A site that mixes exposed hydrophobic side chains with acidic groups poses a chemical problem: a binder must cover the nonpolar surface without stripping water from charges it cannot pair. Here the site lies on a flagellar brake protein from a Bacillota bacterium, and the binder is a nanobody. All structures and outcomes are model predictions, so experiments might show something different.

Target sequence: MQLPSFETDGRIQVRSVRTNDSPRFATKIEGQADSGYWIYAPYTDDYRSMIRVQDELEVSMLWKGAVYFFAATVIGERHDRVTLLLISDPVFLRREQRRGFVRVPVLLDAEIAHNPLPRDASAEEWTTVATADISGGGVGLFIWNDDVPVWLAMGRRIWVALPIGEGGSSVRVMGEVVRLEKPEAGPANGVSVGVGFVEISERERARIIRFVFERQRELIRKSATSE

Starting nanobody: QVQLVESGGGLVQAGGSLRLSCAASESTDGLLFMGWFRQAPGPEREFVATIFGSRGRLYYRNSVKGRFTISRDNAKNTVYLQMNNMKPEDTAVYYCAAVGLGGGYFFKLLYYWGQGTQVTVSS

Computed backbone of the complex, before any changes:
């Protein structure tokens, strides 16, 4: 099995395993050291609530369409212009065929539309739905039964409009329905929908990824203050 | 962990009115929905009304449209069900329910139920 190297793209995700609910955050390899790698500490005022020296880590990296997971330990820190953490040489744990993006829970009112969308599509062509999570690779939706469009089906390509642009403006992306299921038991009266983004531009993906990272930082702050 | 407490149930004459309240122990921000279900004598609990999504869209069972109104007061973390022109077939135990999004990074629906309040409509 060929493994990714930490010298290629440098982008990784990291979670301390000190607690079961420790948040995952994105970071970057700053450089290599004799004993491991320097990474940037989380972008937060109190990063030690998330990660600190002697923590065991789960490190993940997207490479060639799969997510690779590694174990490492925080073995030092350095405070130059920014805070850096030294992690030990990573030890491979597992590989998972996934979308390769972190998902964050978020409740927004989004919209979906049939594909193809008419050139002069009106507001009536769009169905309002709720998000459940968002990632750079897709979105989870919930649609109340009364609002489920007749055209919604597994494998269908659909438009998704997310209110995540500047000033809450809409970011429109095409996706494919990859999960469509009625939640089991409980009060939820509707369908759960998984949508994987397809034909997404660099600009659109960058905006979604920025939103996901901002939301992730918000969740980290809420977790730290709830302690 | 959200706890839901219903109140306002009781006995009412046909054509009368009752107002149910459901107080939540924590902020209801970020709940996918809050709403009301009921269970009459018989096999199934049925949907009555819900406030859904961040903008608070309202959905009603067809048999209660025009008679029942759901509303919420976010400052009090409370959802109300105003029941007017009640009929004997509205007799049931009414349950408050809420659905939230799971904590952390995992997508998961979290279900919360109240203990129920009896509503009886005499003919």
């Amino acid at each position: 099995m060929q493994l990714p190297s930490f010298e290629t793209d440098g982008r990784i995700q990291v979670r301390s395993v000190r607690t079961n609910d420790s948040p995952r955050f994105a970071t970057k390899i700053e450089g290599q050291a004799d004993s491991g790698y320097w990474i940037y500490a989380p972008y937060t005022d109190d990063y030690r609530s998330m990660i600190r020296v002697q923590d065991e880590l789960e490190v993940s990296m997207l490479w060639k369409g799969a997510v690779y997971f590694f174990a490492a330990t925080v073995i030092g820190e350095r405070h130059d212009r920014v805070t850096l953490l030294l992690i030990s040489d990573p030890v491979f744990l597992r590989r998972e065929q996934r979308r390769g993006f972190v998902r964050v829970p978020v409740l927004l009112d989004a919209e979906i539309a049939h594909n193809p969308l008419p050139r002069d599509a009106s507001a009536e062509e769009w169905t309002t739905v709720a998000t459940a999570d968002i990632s750079g690779g897709g979105v989870g939706l919930f649609i109340w039964n009364d609002d489920v469009p007749v055209w919604l089906a597994m494998g269908r390509r659909i438009w998704v409009a997310l209110p995540i642009g500047e000033g809450g403006s809409s970011v429109r992306v095409m996706g494919e329905v990859v999960r469509l299921e009625k939640p089991e038991a409980g009060p939820a009266n509707g369908v759960s929908v998984g949508v994987g983004f397809v034909e997404i531009s660099e600009r659109e993906r960058a905006r979604i990824i920025r939103f996901v990272f901002e939301r992730q930082r918000e969740l980290i702050r809420k977790s730290a203050t709830s302690e | 962990q959200v706890q839901l407490v219903e109140s306002g149930g009781g006995l009412v004459q046909a054509g009368g009115s009752l107002r149910l309240s459901c107080a939540a122990s924590e902020s209801t921000d970020g709940l996918l929905f809050m709403g009301w279900f009921r269970q009459a004598p018989g096999p199934e609990r049925e949907f009555v009304a819900t406030i859904f999504g961040s903008r608070g869209r309202l959905y009603y069972r067809n048999s209660v449209k025009g008679r029942f109104t759901i509303s919420r007061d976010n400052a009090k973390n409370t959802v109300y069900l105003q029941m007017n022109n009640m009929k004997p077939e509205d007799t049931a135990v009414y349950y408050c329910a809420a659905v939230g999004l799971g904590g952390g990074y995992f997508f998961k629906l979290l279900y919360y139920w109240g203990q129920g309040t009896q509503v009886t409509v005499s003919s």

Residues are numbered sequentially along each chain, not by an antibody scheme. Each variant is made from the running best, initially the starting nanobody, and compared with it.

## Variant 1: S54A+R55G

S54A+R55G is predicted to bind better and becomes the running best. Binder Ala54 keeps serine's contact with target Leu107 and adds Leu108. Losing the arginine removes a salt bridge to target Asp109, but both new residues make backbone hydrogen bonds to that aspartate. Small side chains therefore seem sufficient in this CDR2 turn.

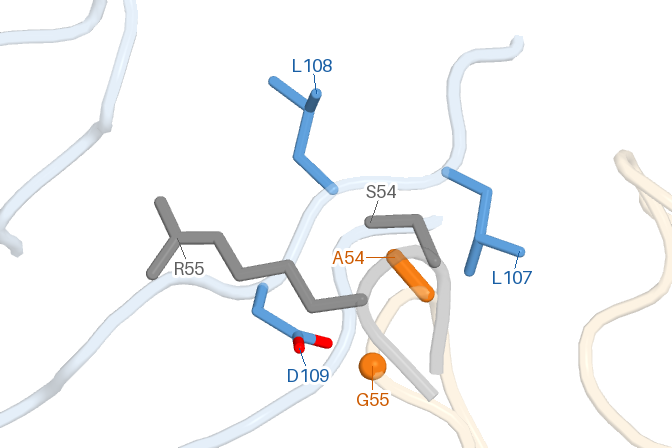
S54A+R55G near target Leu107, Leu108 and Asp109, with old side chains gray, new ones orange and target residues blue. In every panel, a dashed line is a polar contact in that particular model; the discussion ignores those that don't recur across predictions.

## Variant 2: G104V+Y105R

G104V+Y105R comes out about level in the prediction and is not kept. Binder Tyr105 lies against target Leu62, Val67 and Arg98, whereas the arginine only grazes target Arg103 and the valine finds no lasting partner. The tyrosine's contacts may contribute little.

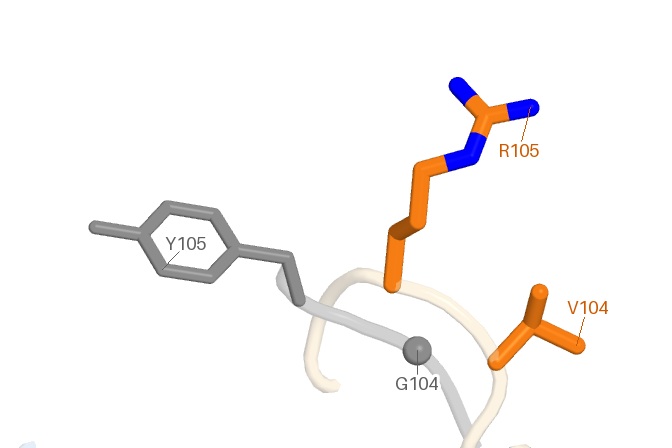
G104V+Y105R, with the old binder overlaid on the new pose and no target residue close enough to draw.

## Variant 3: G30D+L101P

G30D+L101P is computed to be unfavorable. Binder Asp30 gains a salt bridge to target Arg215, while the proline keeps target Ala132 and trades Leu107 for Pro105. Binder Leu109 also loses target Pro183. The new charge pair apparently does not repay the altered packing, though either swap could be responsible.

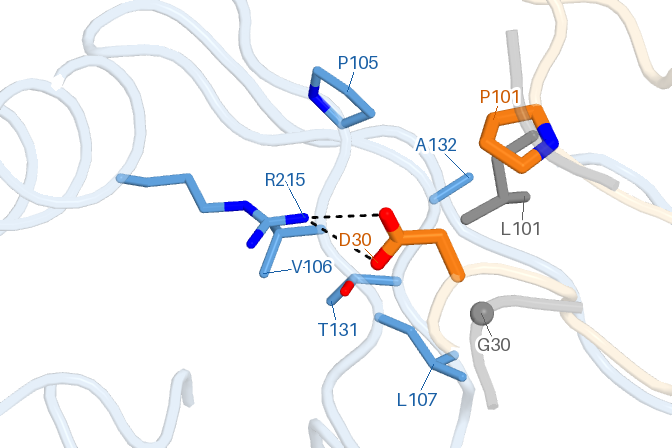
G30D+L101P with target Pro105, Leu107, Ala132 and Arg215.

## Variant 4: G53L+F106Q

With G53L+F106Q, the nanobody is predicted to bind far worse. Beforehand, binder Gly53 sits at the edge of target Leu107 and Asp109, and binder Phe106 rests on target Gln13. The variant has no reliable placement, so its contacts cannot be read. One possibility is that leucine crowds the CDR2 turn.

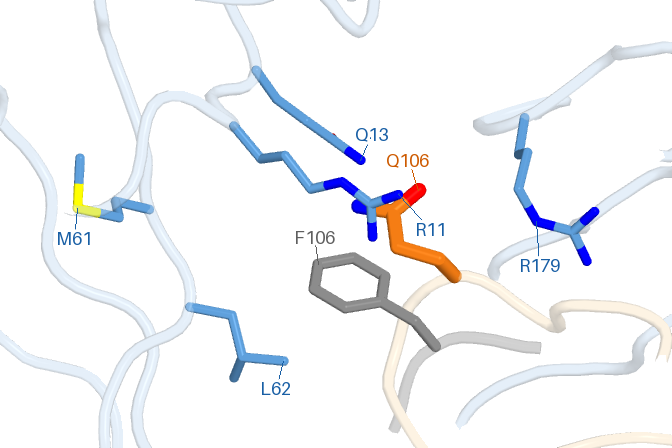
F106Q with target Arg11, Gln13, Met61, Leu62 and Arg179.

## Variant 5: G53A+G104L

G53A+G104L falls far behind in the prediction, with no dependable bound structure. Both binder glycines make only glancing contact, position 53 with target Leu107 and Asp109, and position 104 with target Arg103 and Asp133. Since valine at 104 is tolerated in variant 2, suspicion falls on position 53, which may need a backbone shape that glycine adopts most easily.

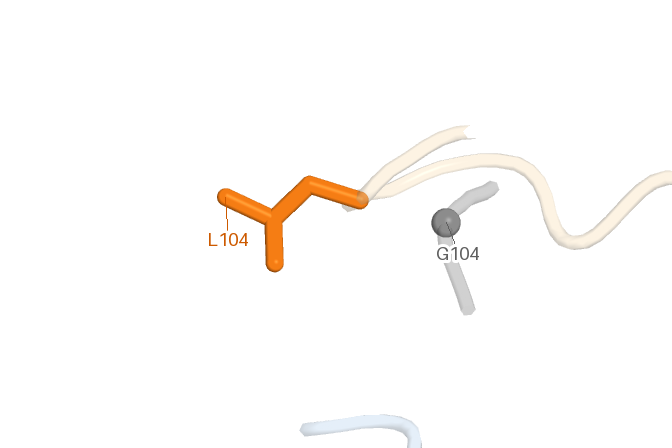
G104L, with no target residue near enough to show.

## Variant 6: L31E+F52K+G53S

L31E+F52K+G53S is computed to be strongly unfavorable, and the bound arrangement is uncertain. In the running best, binder Leu31 skims target Leu107, while binder Phe52 covers target Ala130, Phe142 and Trp144. Lysine is probably a poor match for that nonpolar patch, but replacing binder Gly53 could also explain the result.

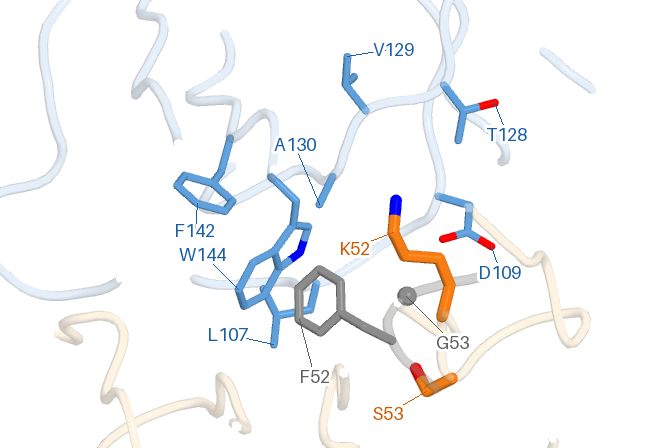
F52K+G53S with target Leu107, Asp109, Ala130, Phe142 and Trp144.

## Variant 7: L31M+L32I+V99L

L31M+L32I+V99L comes out ahead in the prediction, and all three swaps are carried forward. Binder Ile32 keeps target Phe142 and adds Ala132. Binder Leu99 reaches target Phe142 and Pro183, where valine met Pro187, and the methionine stays peripheral. The nanobody shifts, bringing its Phe33 onto target Phe142 and away from Pro187 and Ala188. Fuller burial of the target phenylalanine plausibly explains the gain.

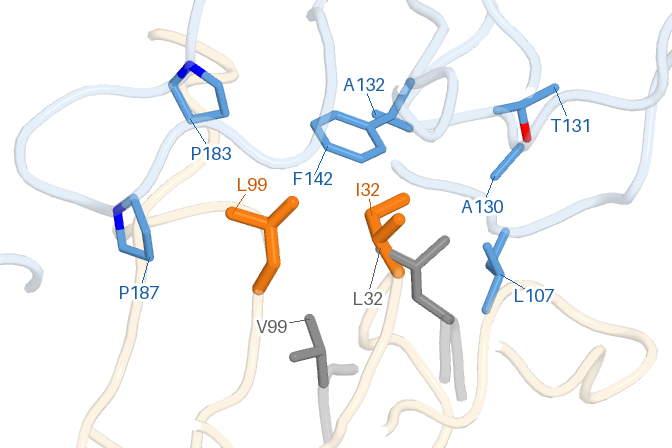
L32I+V99L with target Ala132, Phe142, Pro183 and Pro187.

## Variant 8: G30N+I32N+F107I

Predicted binding is far worse for G30N+I32N+F107I. Binder Asn32 gives up isoleucine's hold on target Ala132 and Phe142, binder Ile107 loses target Val104, and position 30 stays marginal. The nanobody moves, and its Phe33 leaves target Phe142 and Trp144. A polar amide beside this hydrophobic patch is a likely cause, though it is not tested alone.

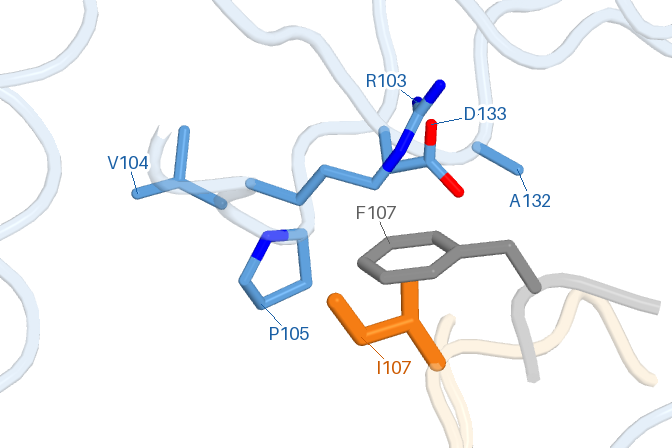
F107I with target Arg103, Val104, Pro105 and Asp133.

## Variant 9: A54Y+F106W+L109M

A54Y+F106W+L109M comes out behind in the prediction. Binder Tyr54 reaches no more partners than alanine does, and binder Trp106 loses the phenylalanine's contacts with target Arg24 and Phe69. Binder Met109 adds target Pro183 and Ser192. Losses elsewhere may outweigh this, as binder Phe33 leaves target Phe142 and binder Phe107 leaves target Val104 and Pro105.

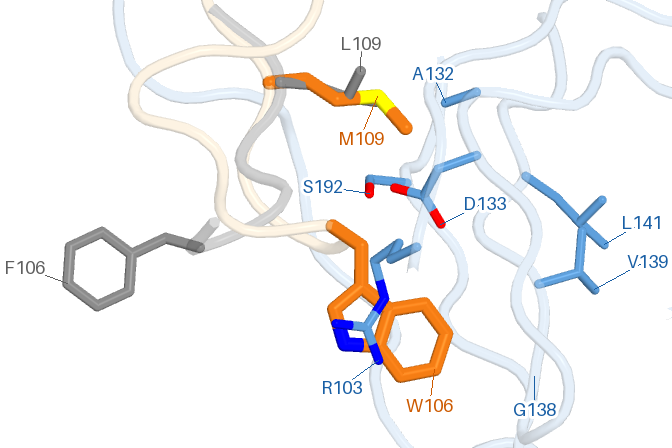
F106W+L109M near target Arg103, Asp133 and Ser192, with the old binder overlaid on the new pose.

## Variant 10: L99F+F106L+Y112S

L99F+F106L+Y112S is computed to be favorable and becomes the running best. Binder Phe99 retains target Phe142 and Pro183 as the nanobody repositions. Binder Leu106 lets go of target Arg24 and Phe69, and position 112 has no stable partner before or after. An aromatic ring may fit the target's phenylalanine and proline more closely, but the contacts alone do not explain the gain.

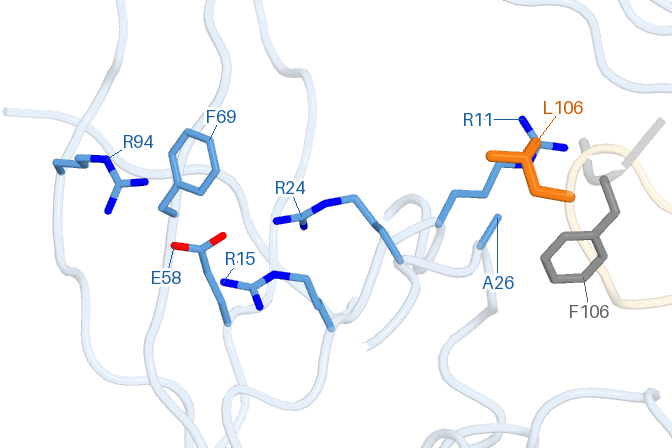
F106L with target Arg24, Phe69 and surrounding residues.

## Variant 11: G53Y+G55N+R57G

G53Y+G55N+R57G is predicted to bind far worse, and no trustworthy complex emerges. In the running best, binder Gly55 makes a backbone hydrogen bond to target Asp109, and binder Arg57 now pairs with target Asp147. The swaps remove that positive charge and replace both glycines of the turn. Any of these changes could disrupt CDR2.

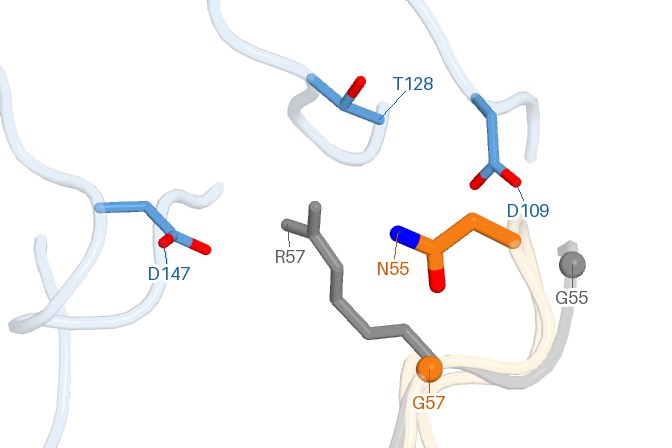
G55N+R57G near target Asp109, Thr128 and Asp147, with the variant overlaid on the earlier design's pose.

## Variant 12: I32V+F99Y

The prediction puts I32V+F99Y behind the running best. Both binder positions still touch target Phe142, and the tyrosine keeps target Pro183, so the contacts offer no explanation. Valine may fill the space less well, or the added hydroxyl may be costly to bury.

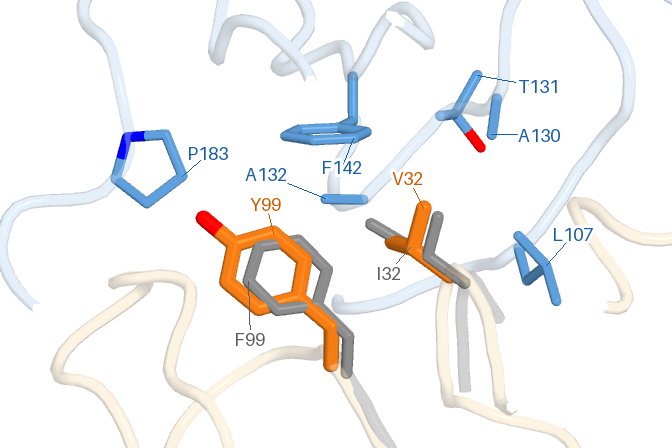
I32V+F99Y with target Ala132, Phe142 and Pro183.

## Variant 13: L110K+Y111L

L110K+Y111L is computed to be unfavorable. Binder Tyr111 lies across target Gly186 and Pro187 and hydrogen-bonds to the proline's backbone, whereas leucine merely brushes that proline. Binder position 110 has no persistent contact in either form, making the lost tyrosine the likelier cause.

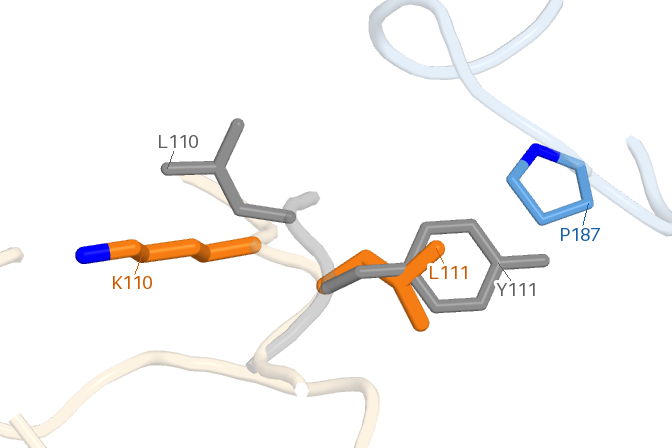
L110K+Y111L beside target Pro187, with the old binder overlaid on the new pose.

## Variant 14: F33A+L106F

F33A+L106F is predicted to bind worse. Alanine at binder position 33 no longer reaches target Trp144, and position 106 stays unengaged with either side chain. Although binder Ile32 regains target Ala132, this probably cannot replace the aromatic packing.

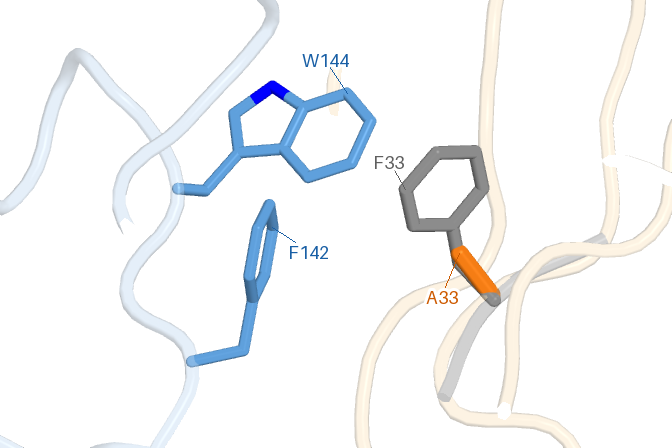
F33A with target Phe142 and Trp144.

## Variant 15: G30D+F33I+R57K

G30D+F33I+R57K comes out far behind in the prediction and cannot be placed reliably. The swaps remove the binder ring that meets target Trp144, alter the partner of target Asp147 and add a charge near target Leu107. Their effects cannot be separated, but keeping a positive charge at binder position 57 is not enough to rescue the combination.

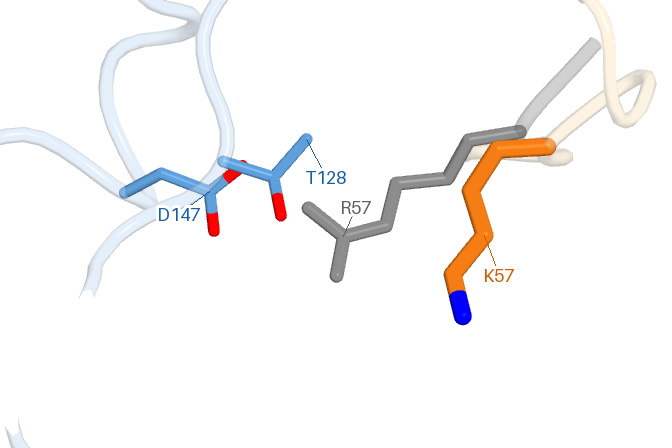
R57K near target Thr128 and Asp147, with the variant overlaid on the earlier design's pose.

## Variant 16: L106S+F107S+L109E

L106S+F107S+L109E is computed to be unfavorable, and the nanobody shifts. Binder Ser107 loses the ring's packing against target Arg103 and Asp133. Binder Glu109 exchanges contact with target Phe142 for a hydrogen bond to Ser192, while position 106 remains free. The polar bond seems a poor trade for the lost packing.

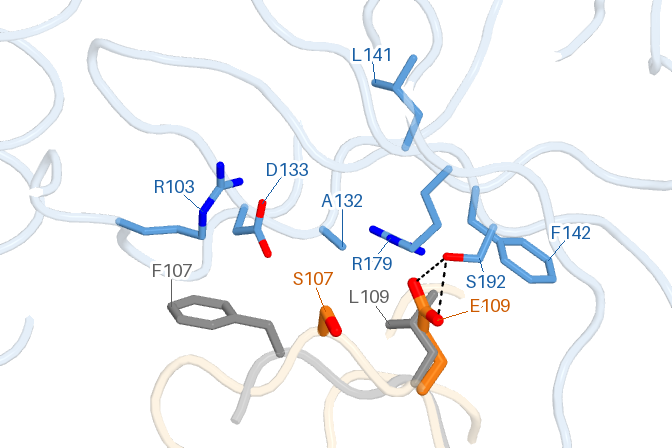
F107S+L109E with target Arg103, Asp133, Phe142, Arg179 and Ser192.

## What the predictions favor

The best design overall is variant 10, which is predicted to bind far better than the start, with a confidently modelled interface. It carries L31M+L32I+S54A+R55G+V99F+F106L+Y112S.

Final nanobody: QVQLVESGGGLVQAGGSLRLSCAASESTDGMIFMGWFRQAPGPEREFVATIFGAGGRLYYRNSVKGRFTISRDNAKNTVYLQMNNMKPEDTAVYYCAAFGLGGGYLFKLLYSWGQGTQVTVSS

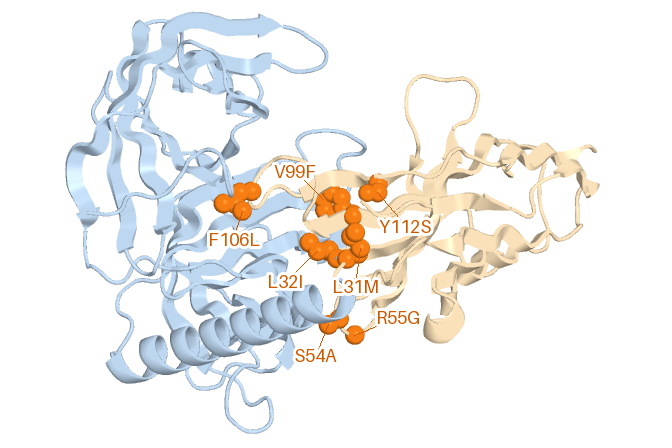
The final complex, with the target pale blue, the binder pale orange and side chains that differ from the start as orange spheres.

The predictions favor a hydrophobic cover over target Phe142 and Trp144. Binder Ile32, Phe52, Phe99 and Leu109 surround the phenylalanine, while binder Phe33, Phe47, Thr50, Phe52 and Tyr59 meet the tryptophan. Aromatic binder residues Phe37, Tyr111 and Trp113 hold target Pro187. Binder Leu101 covers target Pro105 and Ala132, and binder Phe107 lies against target Arg103 and Asp133.

The acidic groups take different kinds of partner. Target Asp109 accepts backbone hydrogen bonds from the small binder residues Ala54 and Gly55, target Asp147 pairs with binder Arg57 and Tyr59, and target Glu184 pairs with binder Lys108.

Because every variant combines swaps, preferences at single positions remain inferences. The most consistent is to keep binder Gly53, since every variant replacing it is predicted to bind far worse. The predictions also argue against polar side chains at binder positions 32, 52 and 109, and against removing the rings at 33, 107 and 111. They favor preserving this packing over exchanging it for a new salt bridge or hydrogen bond.